A nanobody against a Streptomyces allene oxide cyclase barrel-like protein

The starting design is a nanobody that sits across strands and loops of an allene oxide cyclase barrel-like domain-containing protein from Streptomyces, making contact mainly through CDR2 and CDR3. Every structure and effect reported here comes from computational prediction, not measurement. Residues are numbered sequentially along each chain, without an antibody numbering scheme.

The target sequence, possibly one domain of the protein: MSAATGLAALLVCSHPASASSSTTPVPEPEAVFELVARQTQISSIDVDGSSGPSQGDEIVVSGDLIFGSATVGNFGEVCTMTRTAPLDEFDLQCAGSLTLAQGQITFQGQFTVTGAGPGDINFAITGGTGSYKTARGFIHAANVSDTDTQLTVHLIR

The starting design: QVQLQESGGGLVQAGGSLRLSCTTSGFDFDLSVFSWFRQAPGEEREFVGRIYPLISGARYADSVKGRFTISRDNAKNTFYLQMNSLKTEDTAVYYCAARRFLRNRLYWGQGTQVTVSS

Structure prediction before any mutation:
Amino acid sequence: MSAATGLAALLVCSHPASASSSTTPVPEPEAVFELVARQTQISSIDVDGSSGPSQGDEIVVSGDLIFGSATVGNFGEVCTMTRTAPLDEFDLQCAGSLTLAQGQITFQGQFTVTGAGPGDINFAITGGTGSYKTARGFIHAANVSDTDTQLTVHLIR
Amino acid sequence: QVQLQESGGGLVQAGGSLRLSCTTSGFDFDLSVFSWFRQAPGEEREFVGRIYPLISGARYADSVKGRFTISRDNAKNTFYLQMNSLKTEDTAVYYCAARRFLRNRLYWGQGTQVTVSS
Repeated sequence: MSAATGLAALLVCSHPASASSSTTPVPEPEAVFELVARQTQISSIDVDGSSGPSQGDEIVVSGDLIFGSATVGNFGEVCTMTRTAPLDEFDLQCAGSLTLAQGQITFQGQFTVTGAGPGDINFAITGGTGSYKTARGFIHAANVSDTDTQLTVHLIR
Repeated sequence: QVQLQESGGGLVQAGGSLRLSCTTSGFDFDLSVFSWFRQAPGEEREFVGRIYPLISGARYADSVKGRFTISRDNAKNTFYLQMNSLKTEDTAVYYCAARRFLRNRLYWGQGTQVTVSS
């Protein structure tokens, strides 16, 4: 449900300069670029000490952002477990930031973890700082190794 | 290189107990998700139980709840399946499996036979 408050009351709240809220088929400029997120730290906070995953448990991840062979930034992400289900299924609601030389891109989303792991994930871009201050779009995240996640950033400024 | 090796399988009478071990190497044991699976002749491999790092406790298939317990010994890089009140339906090859937390790649052991006689 979109908040109806703003200059366009009861409409989906998008920024006043939002070319992405336009219904025109002419595409907004979209930049697509790839980064590798290399995990370097992970920890969890067990809210109640109960057997197994429980609602409210947190998982905290950070690491490096790699382009080609170079480290170009870092990322941090906090996830909260919002749902558990029988047979080892749970949902994580996550929010985080990519920190690059040009500024930050912020993101969030929810995904389900099963016995096979999280699979591929899409995060919404929620904004940014610096060169990314009007950022929208999404990030596709795919496991490619035990430490690396391929990020494909679909950025609309 | 990542290696998993099961041991402790064998023949046991119904109502008996057996403890399986899975020894791991080449792997960050403390950040790993450990699982047991089993496969009876002519059937699909089925989930038995799983234990997560960083989050306390384990999860079990309904068919083994209350009878089977997974535990881990970080000092020995080994995790276990304690099987109590065994039934003939528990006869299967038992496999251990591991992956890193929040990663998708799964590593398997070679399997150990458990046979429960009536």

In CDR2, Arg50 and Tyr52 make polar contacts with target Asp88. In CDR3, Phe101 and Leu102 lie against the target's hydrophobic Ile42, Ile59 and Leu92, while Arg103, Asn104 and Tyr107 hydrogen bond along the target stretch from Asn143 to Thr149. Each candidate carries one swap in the binder and is compared with the working design, the best so far.

The first candidate, R99S, is predicted to leave the stability of the complex about unchanged. Arg99 hydrogen bonds to the backbone of target Thr114 and Gly115, whereas serine finds no lasting partner. Those bonds seem dispensable in this setting, but with nothing gained, arginine stays.

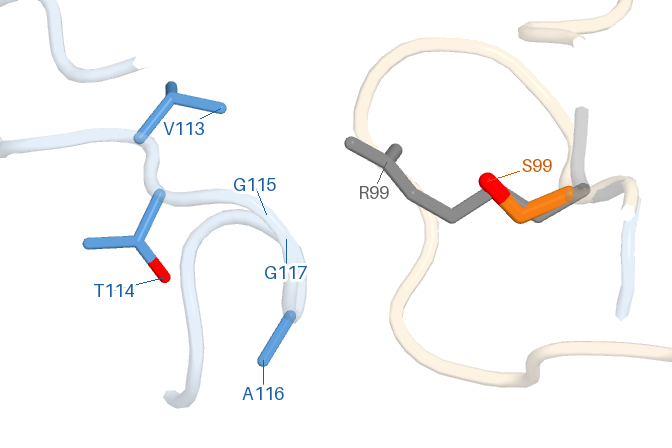
R99S beside target Val113 to Gly117, with the old side chain gray, the new one orange and target residues blue. In every panel, a dashed line is a polar contact in that particular model; some don't hold up in repeat predictions, and the text doesn't count them.

The swap R103H is predicted to destabilize the complex. Arg103 hydrogen bonds to target Asn143 and Thr149 and to the backbone of Ser145, Asp146 and Asp148. With histidine, the binder cannot be placed reliably, probably because a short ring cannot span so many acceptors.

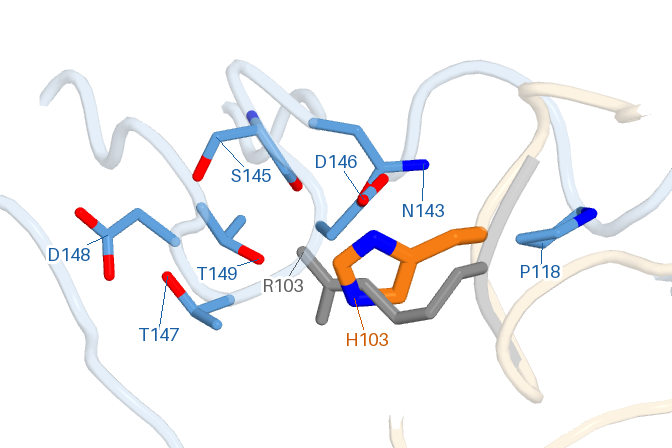
R103H with target Pro118, Asn143 and Ser145 to Thr149.

In CDR2, L54R is predicted to stabilize the complex. Leucine rests on target Ser43 and Ser44, while arginine forms salt bridges with target Asp46 and Asp57, suggesting that a positive charge suits this acidic patch. Elsewhere, binder Arg99 gains contact with target Ala116, and binder Arg100 gains a salt bridge to target Asp146. This candidate becomes the working design.

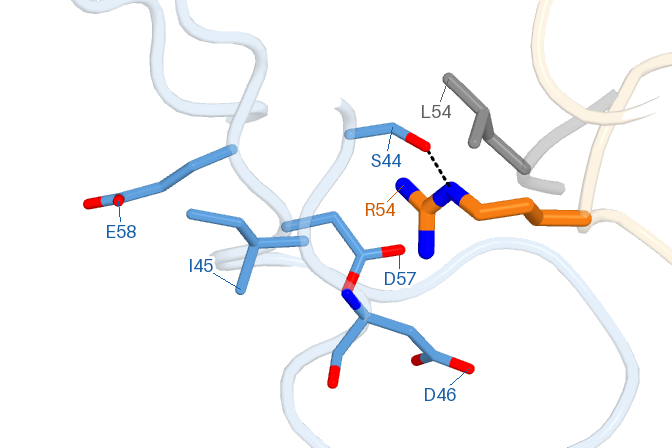
L54R near target Ser44, Asp46 and Asp57, with the old binder laid onto the new pose.

R59Q, also in CDR2, is predicted to destabilize the complex. Arg59 lies against target Asp88; glutamine keeps that contact and adds packing and a hydrogen bond to the backbone of target Leu87. Losses elsewhere, including a bond from binder Tyr52 to the backbone of target Gly115, may outweigh these gains.

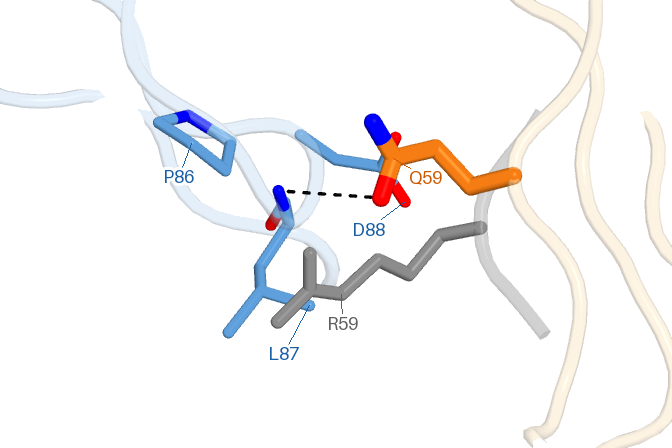
R59Q beside target Pro86, Leu87 and Asp88.

With R99H, the prediction is a less stable complex. Histidine only grazes target Gly115, giving up arginine's bonds to that loop and its contact with Ala116. The binder also shifts, and its Arg54 loses the salt bridge to target Asp57, so the cost may extend beyond the swapped site.

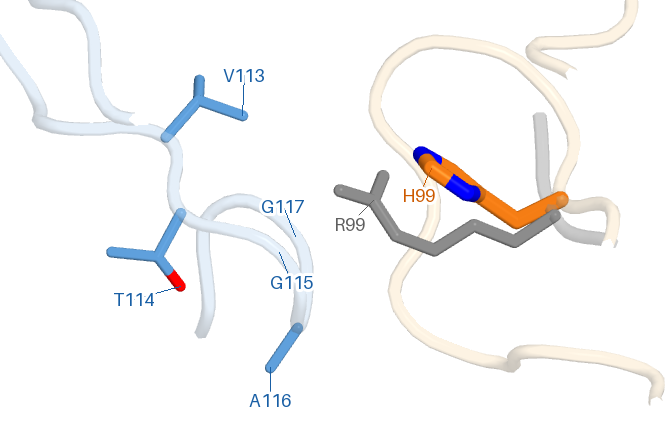
R99H with target Val113 to Gly117.

R103H, now tried alongside Arg54, is predicted to destabilize the complex severely. Here Arg103 bonds to target Gln39 and Thr149 and to the same three backbone sites as before. Histidine again leaves the binder's placement uncertain, consistent with this network anchoring CDR3.

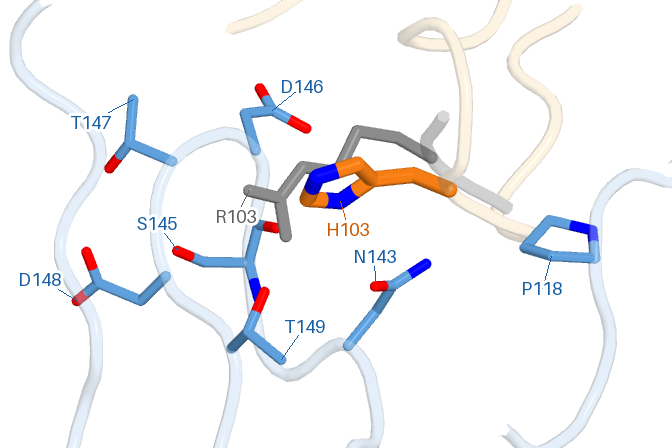
R103H near target Asn143 and Ser145 to Thr149.

The candidate R59Y is predicted to stabilize the complex and is carried forward. Like arginine, tyrosine lies against target Asp88, so the local contacts do not explain the gain. The ring may seat the binder better than arginine or glutamine does, since binder Leu31 now reaches target Ser44 and binder Phe101 reaches target Met81.

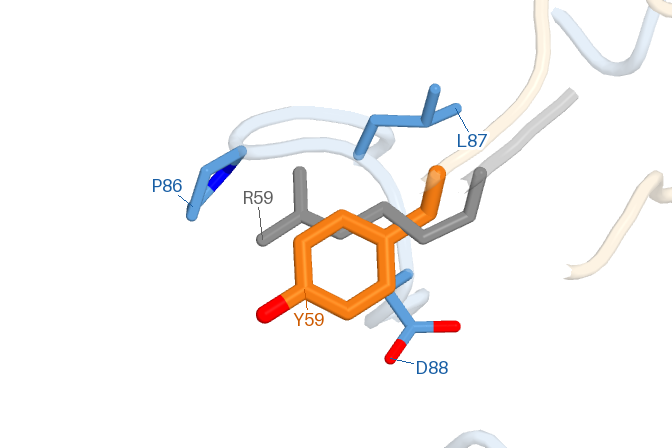
R59Y beside target Pro86, Leu87 and Asp88.

At the end of CDR3, Y107N is predicted to destabilize the complex greatly. Tyrosine both leans on and hydrogen bonds to target Asp146, whereas asparagine, presumably too short, holds no consistent contact. The salt bridges from binder Arg100 to target Asp146 and from binder Arg54 to target Asp57 also disappear.

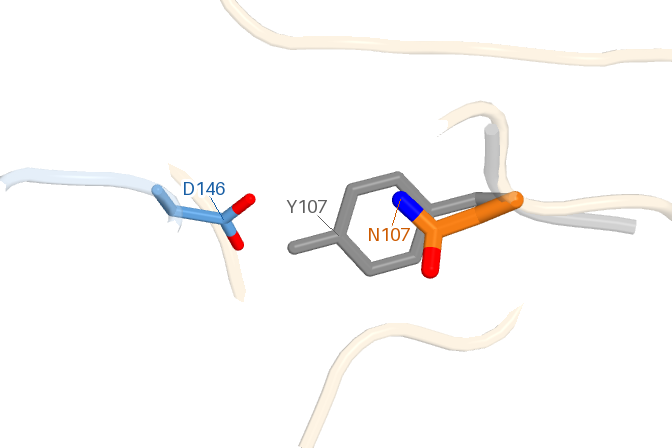
Y107N with target Asp146.

For R99K, a large destabilization is predicted. Lysine keeps the charge and the bond to the backbone of target Gly115 but loses Thr114 and Ala116, while binder Arg54 loses bonds to target Gly52 and Asp57. In this working design, charge alone appears unable to replace arginine's broad, branched end group.

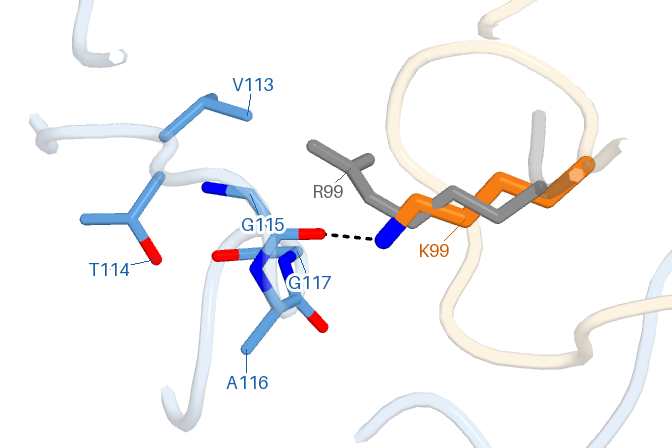
R99K beside target Val113 to Gly117.

Y52F, which removes a hydroxyl from CDR2, is predicted to destabilize the complex. The ring still rests on target Asp88 and Phe90, but the hydrogen bond to Asp88 is gone, which is the likely cause. Binder Phe101 and Leu102 also lose contact with target Met81 and Phe111, respectively.

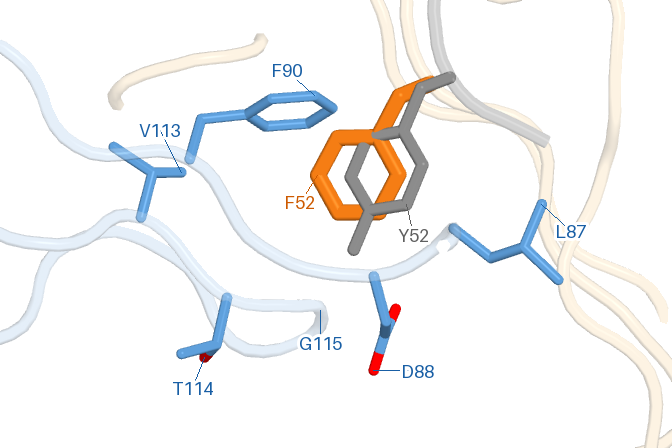
Y52F among target Leu87, Asp88, Phe90 and Val113 to Gly115.

The swap R103G is predicted to destabilize the complex sharply. Glycine has no side chain to replace arginine's bonds to target Gln39, Thr149 and the backbone around Asp146, and no dependable binding arrangement emerges. Added flexibility in CDR3 may compound the loss.

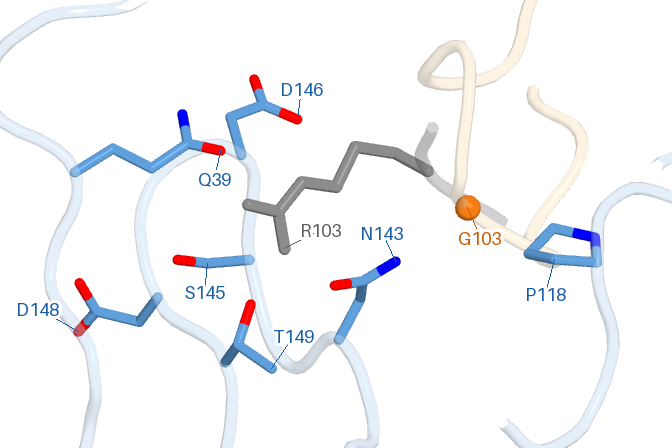
R103G with target residues including Gln39, Asn143, Asp146 and Thr149.

With R99Y, the predicted complex is far less stable. Arginine engages target Thr114 to Ala116, but the tyrosine variant cannot be positioned with confidence, so its contacts are unknown. A rigid, bulky ring may fit poorly against this loop.

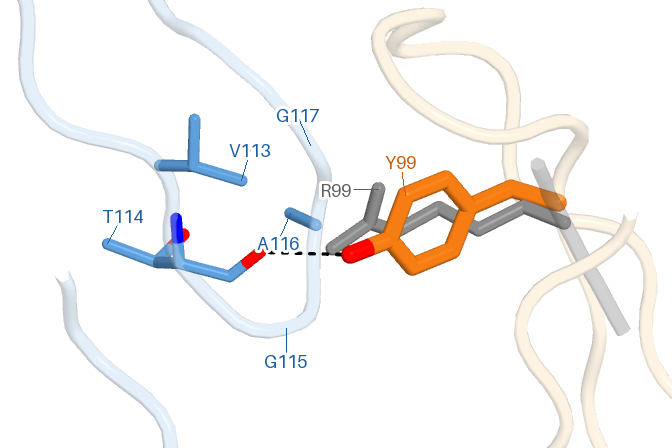
R99Y near target Val113 to Gly117.

In CDR1, L31F is predicted to have little effect on stability. Leucine touches target Ile42 and Ser44, and phenylalanine adds Ser43, while binder Arg54 loses its packing against target Asp46. The site seems to accept either hydrophobic side chain, and leucine is retained.

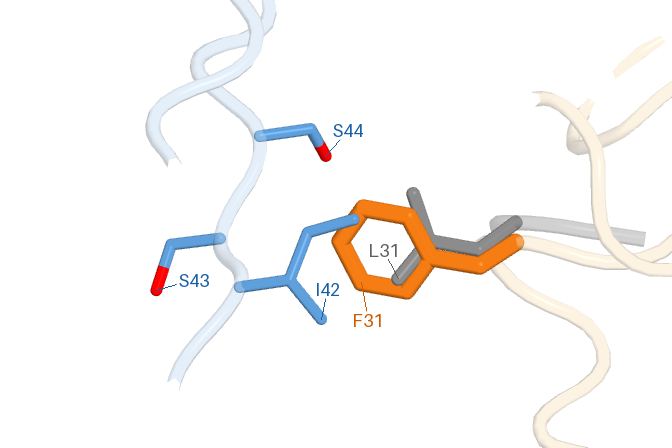
L31F beside target Ile42, Ser43 and Ser44.

The CDR2 swap G57V is predicted to stabilize the complex and joins the working design. Glycine makes no persistent contact, and valine only brushes target Leu87. The benefit may be indirect, with a branched residue restraining the loop. Binder Arg54 gains a hydrogen bond to the backbone of target Gly52, and binder Tyr59 and Phe101 reach target Leu87 and Leu92, respectively.

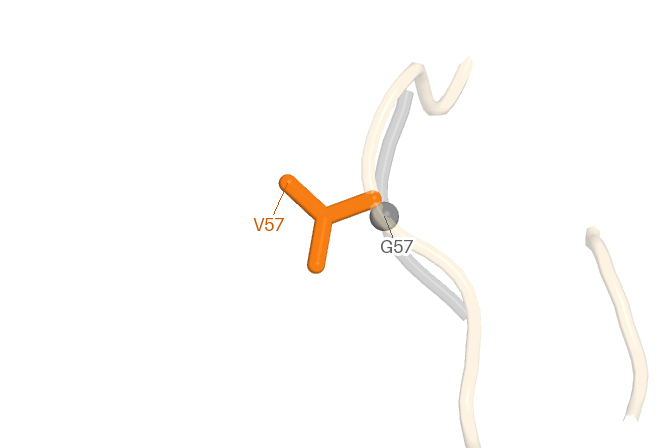
G57V, with no target residue close enough to be drawn.

R54F is predicted to destabilize the complex strongly. Phenylalanine settles against target Ser44, Ile59 and Met81, giving up the salt bridges to Asp46 and Asp57 and the bonds to Gly52. As with the original leucine, nonpolar packing appears to be worth less here than charge pairing.

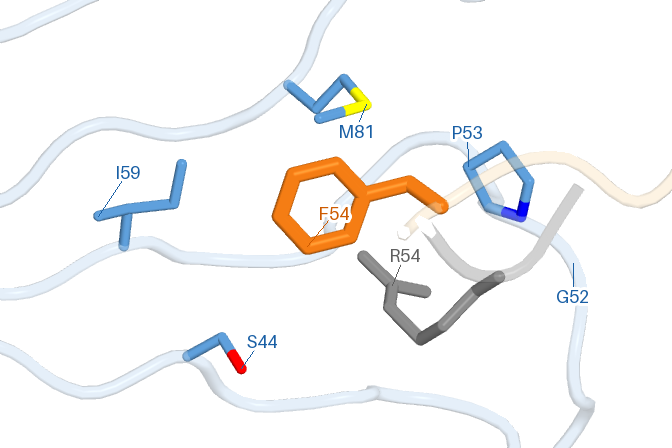
R54F near target Ser44, Gly52, Pro53, Ile59 and Met81, with the old binder laid onto the new pose.

For R99P, the prediction is a major destabilization. Proline cannot donate arginine's hydrogen bonds to target Thr114 and Gly115, and the binder's position becomes uncertain. Because serine was tolerated in the starting design, the lost bonds may not be the whole explanation; proline could also distort the base of CDR3.

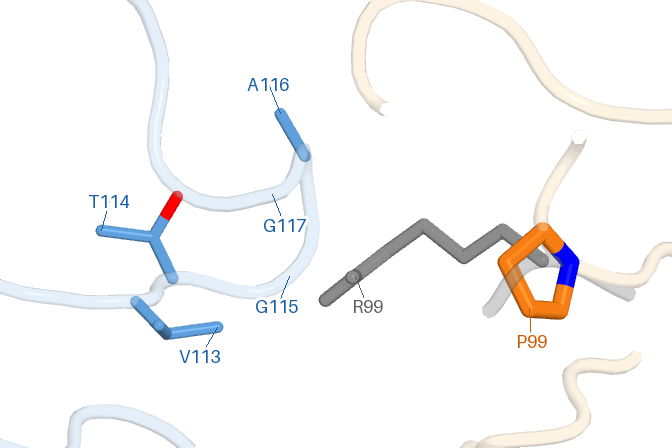
R99P beside target Val113 to Gly117, with the variant laid onto the earlier design's pose.

The best design overall combines L54R, G57V and R59Y, all in CDR2. It is predicted to form a far more stable complex than the starting design, and its interface is modelled with confidence.

Its sequence: QVQLQESGGGLVQAGGSLRLSCTTSGFDFDLSVFSWFRQAPGEEREFVGRIYPRISVAYYADSVKGRFTISRDNAKNTFYLQMNSLKTEDTAVYYCAARRFLRNRLYWGQGTQVTVSS

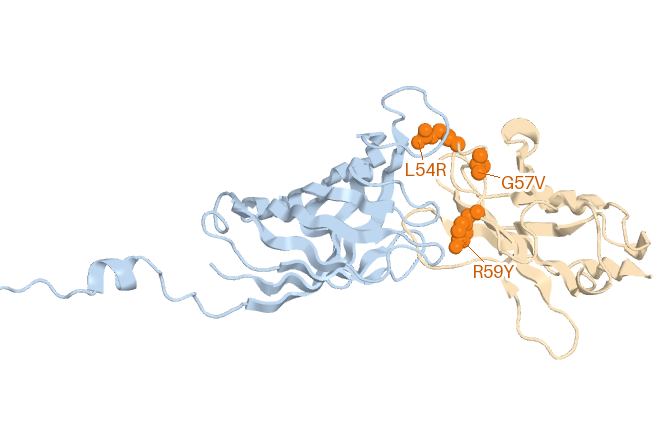
The whole final complex, with the target pale blue, the binder pale orange and the side chains changed by L54R, G57V and R59Y as orange spheres.

Against this target, the predictions favor a hydrophobic contact supported by polar anchors. Binder Phe101 and Leu102 cover target Ile59, Met81, Phe90, Leu92, Phe111 and Val113, though neither position was varied. In CDR3, they favor Arg103 for its reach along the target backbone around Asp146, and Tyr107 for its bond to that aspartate. Arg99 is preferred against target Thr114 to Ala116, at least in designs carrying Arg54.

In CDR2, the predictions favor arginine at 54 to pair with target Asp46 and Asp57, a tyrosine hydroxyl at 52 for target Asp88, tyrosine at 59 against target Leu87 and Asp88, and valine over glycine at 57. Extra bulk at binder position 31 brings no clear benefit. They disfavor nonpolar residues at 54, glutamine at 59, shorter side chains at 103 or 107, and histidine, lysine, tyrosine or proline at 99. Even conservative swaps can be costly when they remove a well-placed hydrogen bond.